Target: a toxin from an unclassified Treponema (the sequence may be a single domain of it).

Target sequence: MNEEQSIRDYLIKVKKALKNPKNVYFVPRTKNTRELVALGLSVADVMRIILRLEPRDYYAGPEKVRDGTPGAVMIFHRPYGSMILYIKLVLLIVDGVERVKILSFHEEGQHE

Starting antibody Fv, with heavy (HC) and light (LC) chains each numbered sequentially: VH: DVQLQESGPSLVKPSQTLSLTCSVTGDSSTLGRWSWIRKFPGNRLEYMGYVNSSEYIFYNPSLKSRISITRDTSKNQYYLDLNSVTTEDTATYYCANHKLDYWGQGTLVTVSA VL: DIVLTQSPATLSVTPGNSVSLSCRASQSVDYQLHWYQQKSHESPRLLIKYAAFRDSGIPSRFRGRGRGTRFRLSINSVETEDFGMYFCQQSLTTLYTFGGGTKLEIK

Backbone model:
């Protein structure tokens, strides 16, 4: 299995999980909340953008989460309007069900 | 910041193996792919391939029978081996990250009898 | 392989004037087109990513545009530090490819 297929398989599982809102968790961080307000984006907008991710948007992963959260972390960079979005996802499989945590969703290069 | 530095011999004889090391330092040393690129006389750039943090590899098909890219995670180093070189392999060799936004300084390798 | 054709091969300009460099792809690369500057004895430096986004620290006189098969890099009011080689590069396919370069030189 090559890298592109591995990323494609990851995204298939992420997108499958996004079809049921109870399988999706947007991690509550002050940075994520502030960035969504600054971008004028709803949680529904975030889901729609993630549903459009492609292997060419891949930046890094899979890796373990530094704070000890179990899962496979991937980072994506995607142009959106006048910016490039930084999207950090964790894919978990719990009792055969794919669940997605959205760890980061903000403009690439932003640190506050 | 990420810093990359190529090292290895500057002169290699035809039919030998060209071997280079990329040493990576900085806060982002584990991100993405680590690539090798070469620039021929006359300013033509060629992407040679990569290794990523999960040990996936890709080789330019034009080099596939001759090229090997490996890593040593304990040393944070990446290696290029190019077998059976000819004078056509004379080039400046660069290592770079996934996005090609960090490049080493480059090392000129001359293949000559 | 996706072939990138850059034109012109050489562009002579007096500092203060503006120039535009062309990159054409043999098939669509959508927005996956990037521009690099390389001065003598230096490594390539990323200027523009994803067709239109300046990398950090790149002066605003550099501007990219295009999508699909046709791309341009503009340099408004060229400065003496801008002379050197310019390359486009596509990242749509796993095998990255580069254009043949445009040399920007003093007129």
């Amino acid at each position: 299995m090559n890298e592109e297929q591995s990323i494609r398989d990851y995204l298939i599982k992420v997108k499958k999980a996004l079809k049921n809102p109870k399988n999706v968790y947007f991690v509550p961080r002050t940075k994520n909340t502030r960035e969504l307000v600054a971008l004028g984006l709803s949680v529904a907008d975030v889901m729609r953008i993630i549903l459009r991710l492609e292997p060419r948007d891949y930046y890094a992963g899979p890796e373990k989460v530094r704070d000890g959260t179990p899962g496979a972390v991937m980072i994506f960079h995607r142009p959106y309007g006048s910016m490039i979005l930084y999207i950090k996802l964790v894919l978990l499989i719990v009792d055969g069900v794919e669940r997605v945590k959205i760890l980061s969703f903000h403009e690439e290069g932003q640190h506050e | 910041d990420v810093q990359l530095q190529e090292s290895g011999p500057s002169l290699v004889k035809p039919s030998q193996t060209l071997s280079l090391t990329c040493s990576v330092t900085g806060d982002s040393s584990t991100l993405g792919r680590w690539s090798w690129i070469r620039k021929f006389p006359g300013n033509r750039l060629e992407y040679m391939g990569y290794v990523n943090s999960s040990e996936y590899i890709f080789y330019n098909p034009s080099l596939k029978s001759r090229i090997s890219i490996t890593r040593d995670t304990s040393k944070n180093q990446y290696y290029l081996d190019l077998n059976s070189v000819t004078t056509e392999d004379t080039a400046t060799y660069y290592c770079a990250n996934h996005k090609l936004d960090y490049w080493g300084q480059g090392t000129l390798v001359t293949v000559s009898a | 392989d996706i072939v990138l054709t850059q034109s012109p091969a050489t562009l002579s300009v007096t500092p203060g004037n503006s120039v535009s460099l062309s990159c054409r792809a043999s098939q669509s690369v959508d927005y996956q087109l990037h521009w690099y500057q390389q001065k003598s004895h230096e490594s390539p430096r990323l200027l523009i990513k994803y067709a239109a986004f300046r990398d950090s620290g790149i002066p605003s006189r550099f501007r990219g545009r295009g999508r699909g098969t046709r791309f341009r890099l503009s340099i408004n009011s060229v400065e003496t530090e801008d002379f050197g080689m310019y390359f486009c590069q596509q990242s749509l396919t796993t095998l990255y490819t580069f254009g043949g370069g445009t040399k920007l030189e003093i007129k």

All structures and binding outcomes here come from computed models of the complex and their scores, not from measurement.

## Variant 1: HC 50 and LC 53

HC Tyr50 to Asn with LC Phe53 to Ser greatly reduces predicted binding. In the starting design, which is the baseline, HC Tyr50 in CDR-H2 hydrogen-bonds to and lies against target Glu3. LC Phe53 in CDR-L2 covers target Pro79, Ser82, Met83 and Ile84. The variant has no reliable pose. Trading both rings for small polar groups plausibly weakens two separate anchors, though their shares are unknown.

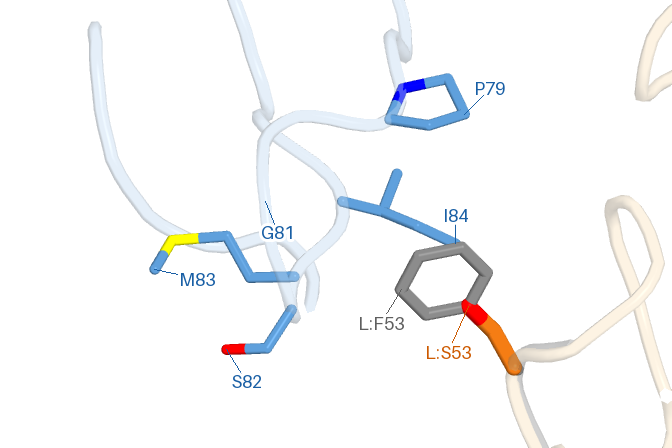
LC Phe53 to Ser, overlaid on the earlier pose near target Pro79, Ser82, Met83 and Ile84, with the old side chain gray, the new one orange and the target blue. Here and below, any dashes link polar atoms that lie close in one sampled model; the description keeps to bonds found in a majority of the models.

## Variant 2: LC 53

LC Phe53 to Gly ranks worse, and the complex cannot be modelled with confidence. Glycine has no side chain to cover target Pro79, Met83 and Ile84, so this largely nonpolar patch appears to need one.

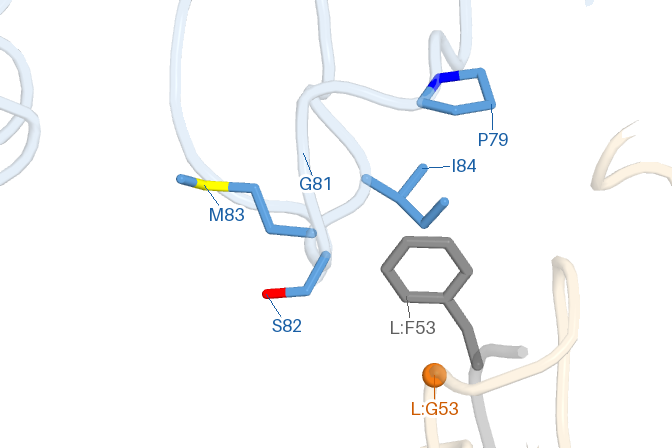
LC Phe53 to Gly beside target Pro79, Ser82, Met83 and Ile84.

## Variant 3: HC 50 and LC 50

With HC Tyr50 to Pro and LC Tyr50 to Ile, computed binding goes down sharply. No dependable pose emerges. Proline cannot supply the hydrogen bond to target Glu3 and may distort the backbone, while isoleucine lacks the flat CDR-L2 ring that rests on target Pro79 and Ile84. Either could be responsible.

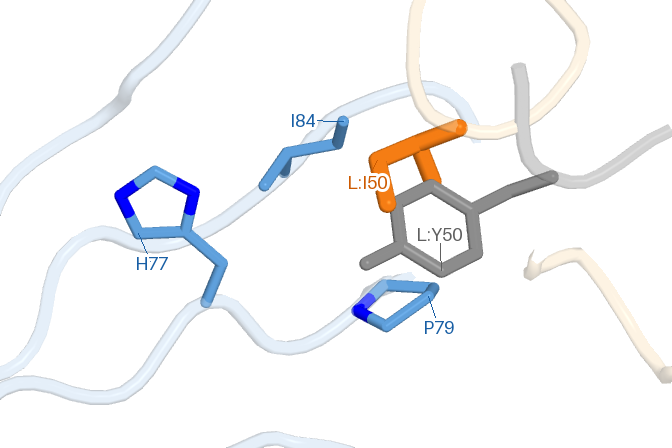
LC Tyr50 to Ile near target His77, Pro79 and Ile84.

## Variant 4: HC 52 and LC 53

HC Asn52 to Tyr plus LC Phe53 to Val is far inferior by the score. In the baseline, HC Asn52 of CDR-H2 is another hydrogen-bond partner of target Glu3. Tyrosine may crowd that site, and valine may be too short to span target Pro79 to Ile84, but the pose is too uncertain to tell. The starting design remains the baseline.

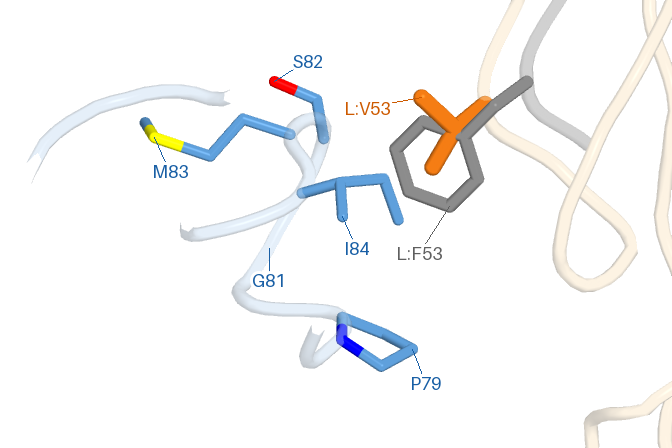
LC Phe53 to Val beside target Pro79, Ser82, Met83 and Ile84.

## Variant 5: HC 31 and HC 97

HC Leu31 to Phe with HC Asn97 to Tyr improves predicted binding. In CDR-H1, the leucine only grazes target Tyr59 and Ala60, whereas phenylalanine lies against target Ala60, Gly61, Glu63 and Ile75. HC 97 in CDR-H3 makes no consistent contact before or after. HC Ser54 gains packing and a backbone hydrogen bond at target Pro62, and HC Asp101 now meets target Tyr59. Closer engagement of this target loop may explain the gain, though neither substitution is isolated. Both enter the baseline.

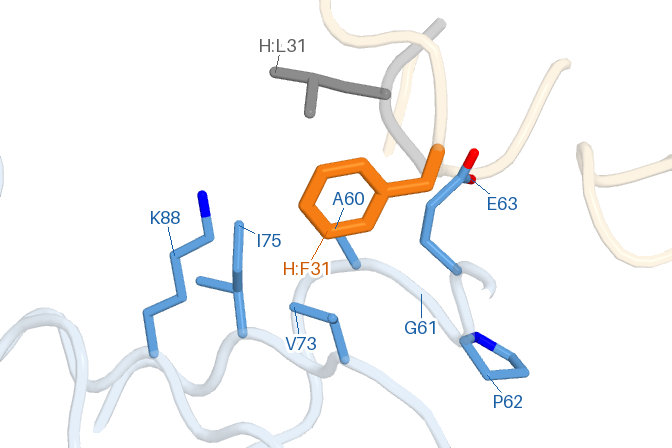
HC Leu31 to Phe near target Ala60, Gly61, Glu63 and Ile75, with the old binder overlaid on the new pose.

## Variant 6: LC 50

LC Tyr50 to Phe leaves predicted binding essentially unchanged. The ring still rests on target Pro79 and Ile84 but leaves target His77, while HC Phe31 gains a backbone-to-backbone hydrogen bond with target Gly61. The hydroxyl seems dispensable. The baseline keeps tyrosine.

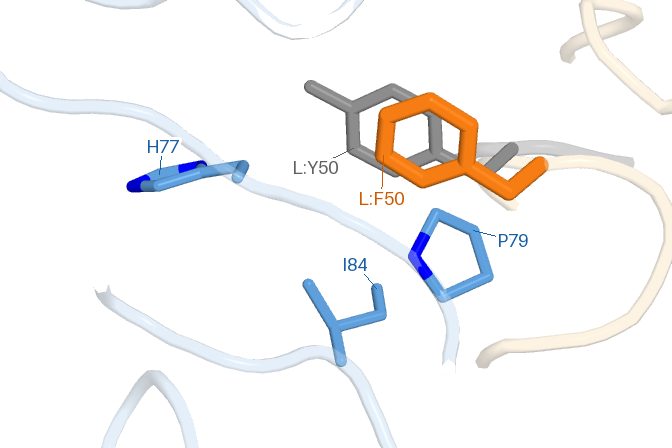
LC Tyr50 to Phe near target His77, Pro79 and Ile84.

## Variant 7: HC 101

HC Asp101 to Tyr ranks about level with the baseline. In CDR-H3, aspartate both touches and hydrogen-bonds to target Tyr59; tyrosine keeps only the packing. The larger ring may offset the lost bond. Aspartate stays.

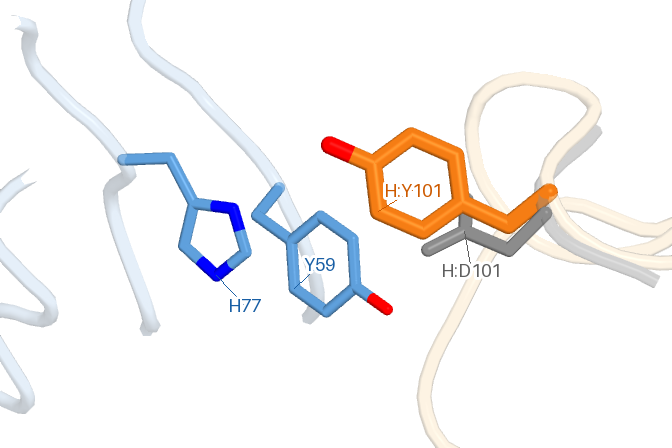
HC Asp101 to Tyr near target Tyr59 and His77.

## Variant 8: HC 31

For HC Phe31 to Ser, computed binding holds roughly steady. Serine gives up packing on target Ala60, Gly61 and Ile75, but hydrogen-bonds to target Glu63 and, backbone to backbone, to target Gly61. HC Ser54 loses its bond to target Pro62. Polar contacts apparently can replace the ring here, so bulk is not required. The baseline retains phenylalanine.

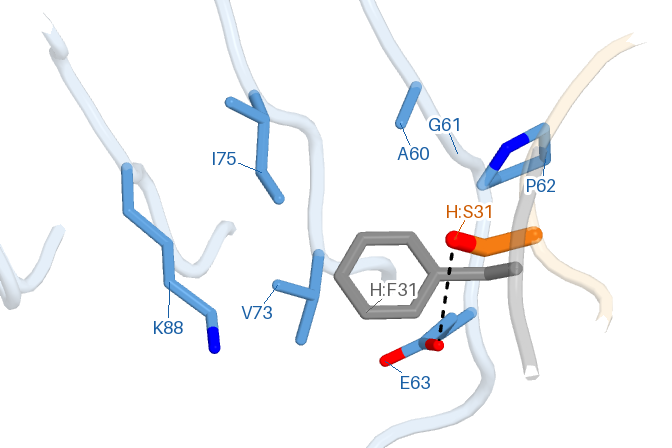
HC Phe31 to Ser near target Ala60, Gly61, Glu63 and Ile75.

## Variant 9: HC 53 and LC 32

HC Ser53 to Lys together with LC Gln32 to Met is computed to be favorable. HC 53 in CDR-H2 stays peripheral, brushing target Glu63 instead of Pro62. In CDR-L1, methionine keeps glutamine's packing on target Arg56 but drops the hydrogen bond to its backbone. HC Phe31 gains the backbone bond to target Gly61, and LC Tyr50 loses touch with target His77. Lysine may suit the nearby acid, and methionine the arginine's aliphatic stem, but the contacts do not clearly explain the gain. Both are carried forward.

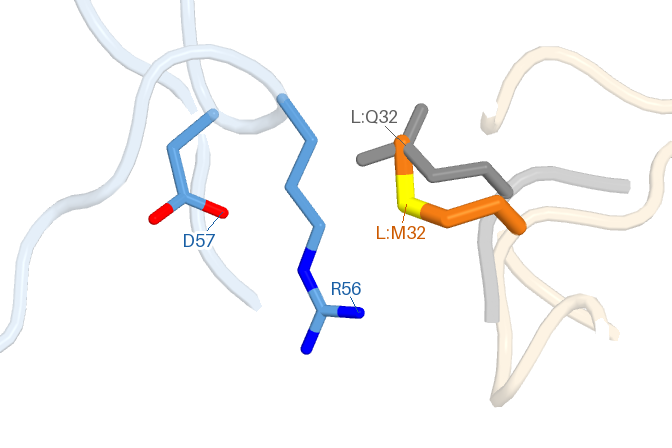
LC Gln32 to Met beside target Arg56 and Asp57.

## Variant 10: HC 56

HC Tyr56 to Leu reduces predicted binding. This CDR-H2 tyrosine spans target Asn2, Glu3, Ser6 and Pro62 and hydrogen-bonds to Ser6. Leucine reaches only target Glu3, and HC Phe31 loses its bond to target Gly61. The broad ring probably helps by bridging the target's first helix and the Pro62 loop.

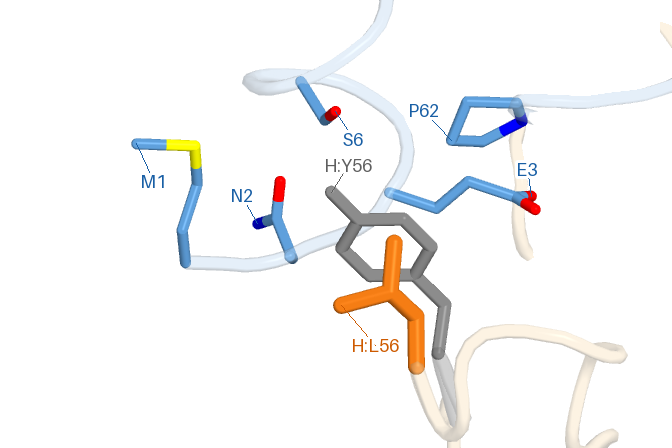
HC Tyr56 to Leu near target Asn2, Glu3, Ser6 and Pro62.

## Variant 11: LC 50 and LC 53

LC Tyr50 to Arg with LC Phe53 to Leu ranks far worse, and the pose becomes unreliable. Both rings covering target Pro79 and Ile84 are gone. A charged side chain likely suits this nonpolar surface poorly, and leucine offers less area, but their effects cannot be separated.

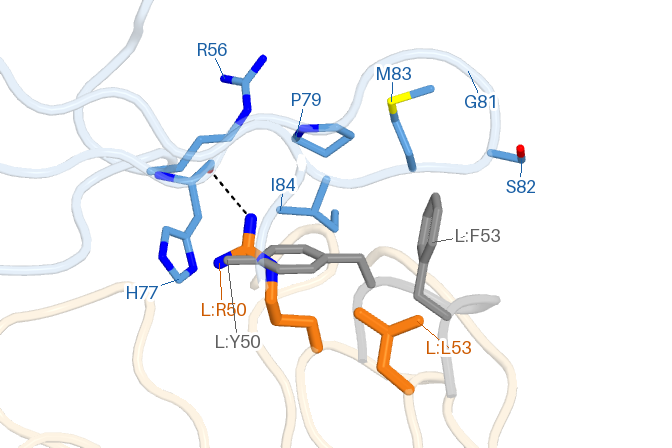
LC Tyr50 to Arg and LC Phe53 to Leu near target Pro79, Ser82, Met83 and Ile84.

## Variant 12: HC 32 and LC 53

Computed binding falls steeply with HC Gly32 to Pro and LC Phe53 to Leu. Leucine keeps target Ile84 but loses Pro79, Ser82 and Met83, suggesting that hydrophobicity alone does not replace the ring. In CDR-H1, proline loses glycine's marginal contact with target Ala60 and may strain the loop. Packing also disappears between HC Asp101 and target Tyr59, and between LC Tyr31 and target Arg56. Both substitutions may contribute.

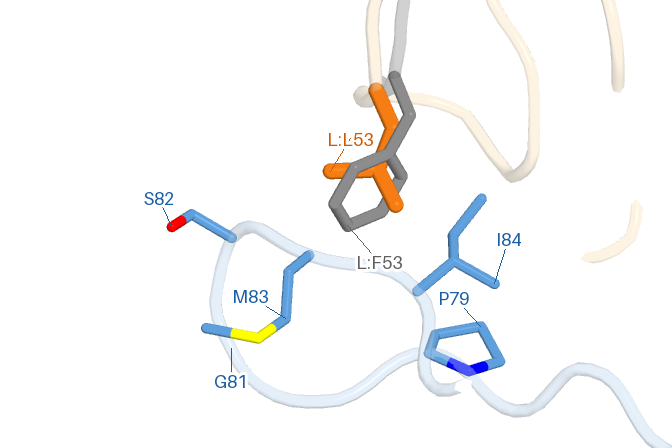
LC Phe53 to Leu beside target Pro79, Ser82, Met83 and Ile84.

## Variant 13: HC 54 and HC 56

HC Ser54 to His plus HC Tyr56 to Arg, both in CDR-H2, is inferior by the score. Histidine still touches target Pro62 but loses serine's bond to its backbone. Arginine keeps target Glu3 and the Ser6 hydrogen bond, yet misses Asn2 and Pro62. HC His98 gains a bond to the target Tyr59 backbone, but three links vanish: HC Phe31 to target Gly61, HC Arg33 to target Tyr58, and the HC Asp101 hydrogen bond to target Tyr59. The hold on this loop seems looser overall, and the baseline stands.

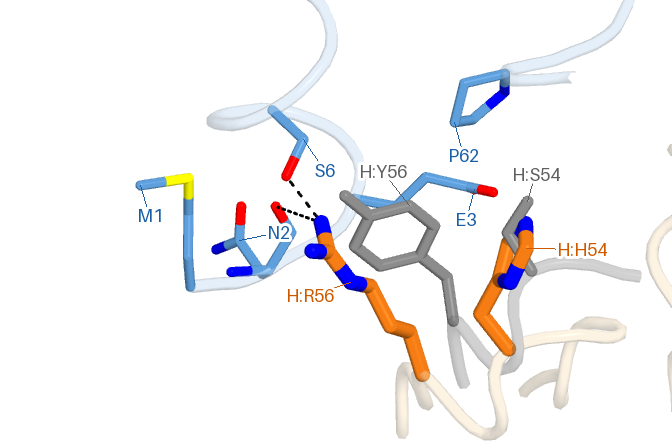
HC Ser54 to His and HC Tyr56 to Arg near target Asn2, Glu3, Ser6 and Pro62.

## Variant 14: HC 98

HC His98 to Phe ranks better. In CDR-H3, histidine contacts only target Tyr59, while phenylalanine also covers target Ala60. A larger, less polar ring probably fits these two residues more closely, even though LC Tyr31 loses contact with target Arg56. This becomes the baseline.

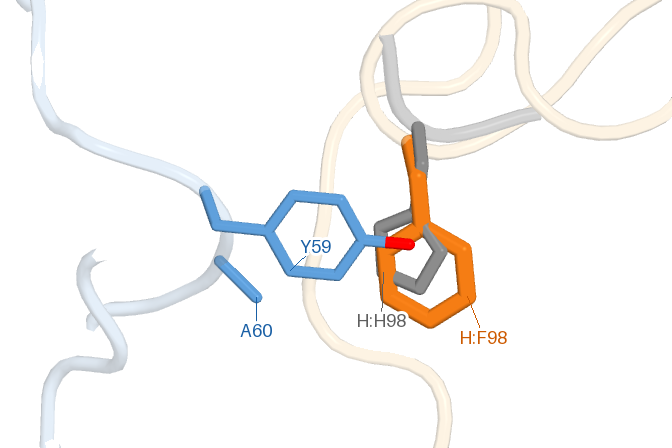
HC His98 to Phe beside target Tyr59 and Ala60.

## Variant 15: HC 101

With HC Asp101 to Glu, computed binding goes up. Glutamate keeps both the packing and the hydrogen bond with target Tyr59, and HC Asn52 gains a hydrogen bond to target Tyr58. The extra methylene may let the loop settle more comfortably, though the local contacts alone do not explain the gain. The substitution is kept.

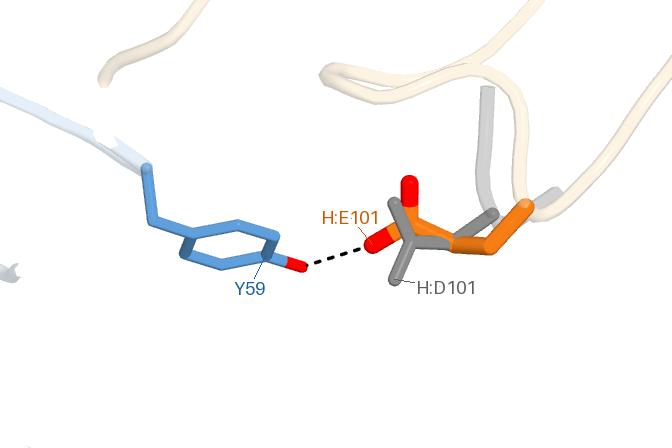
HC Asp101 to Glu beside target Tyr59.

## Final design and what the target favors

Variant 15 is the best overall, ranking far above the start with a confidently predicted interface. It carries HC Phe31, Lys53, Tyr97, Phe98 and Glu101, and LC Met32.

Final sequence: VH: DVQLQESGPSLVKPSQTLSLTCSVTGDSSTFGRWSWIRKFPGNRLEYMGYVNKSEYIFYNPSLKSRISITRDTSKNQYYLDLNSVTTEDTATYYCAYFKLEYWGQGTLVTVSA VL: DIVLTQSPATLSVTPGNSVSLSCRASQSVDYMLHWYQQKSHESPRLLIKYAAFRDSGIPSRFRGRGRGTRFRLSINSVETEDFGMYFCQQSLTTLYTFGGGTKLEIK

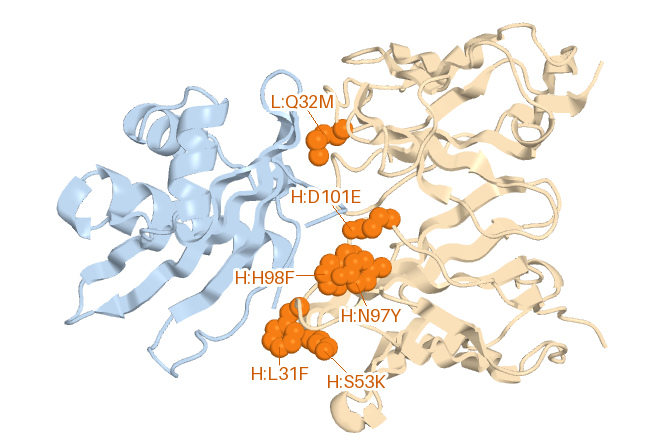
The whole final complex, with the target pale blue, the binder pale orange and side chains that differ from the start as orange spheres.

The predictions favor two aromatic rings over the target patch from Pro79 to Ile84: phenylalanine at LC 53, and tyrosine or phenylalanine at LC 50. Salt bridges flank them, from LC Asp30 to target Arg56 and from framework LC Lys49 to target Glu108, although neither binder residue is varied.

At target Glu3, the models retain a salt bridge from HC Arg33 and hydrogen bonds from HC Tyr50 and Asn52. Beside these, they prefer tyrosine at HC 56, reaching target Ser6 and Pro62.

Along the target loop from Tyr58 to Glu63, they favor a nonpolar ring at HC 98 and glutamate over aspartate at HC 101. HC 31 accepts either phenylalanine or serine.

By these predictions, avoid shrinking LC Phe53 or replacing HC Tyr56 with leucine. Proline at HC 32 or 50, asparagine at HC 50, tyrosine at HC 52, histidine at HC 54, arginine at HC 56, and isoleucine or arginine at LC 50 also warrant caution, though each appears only within an unfavorable pair.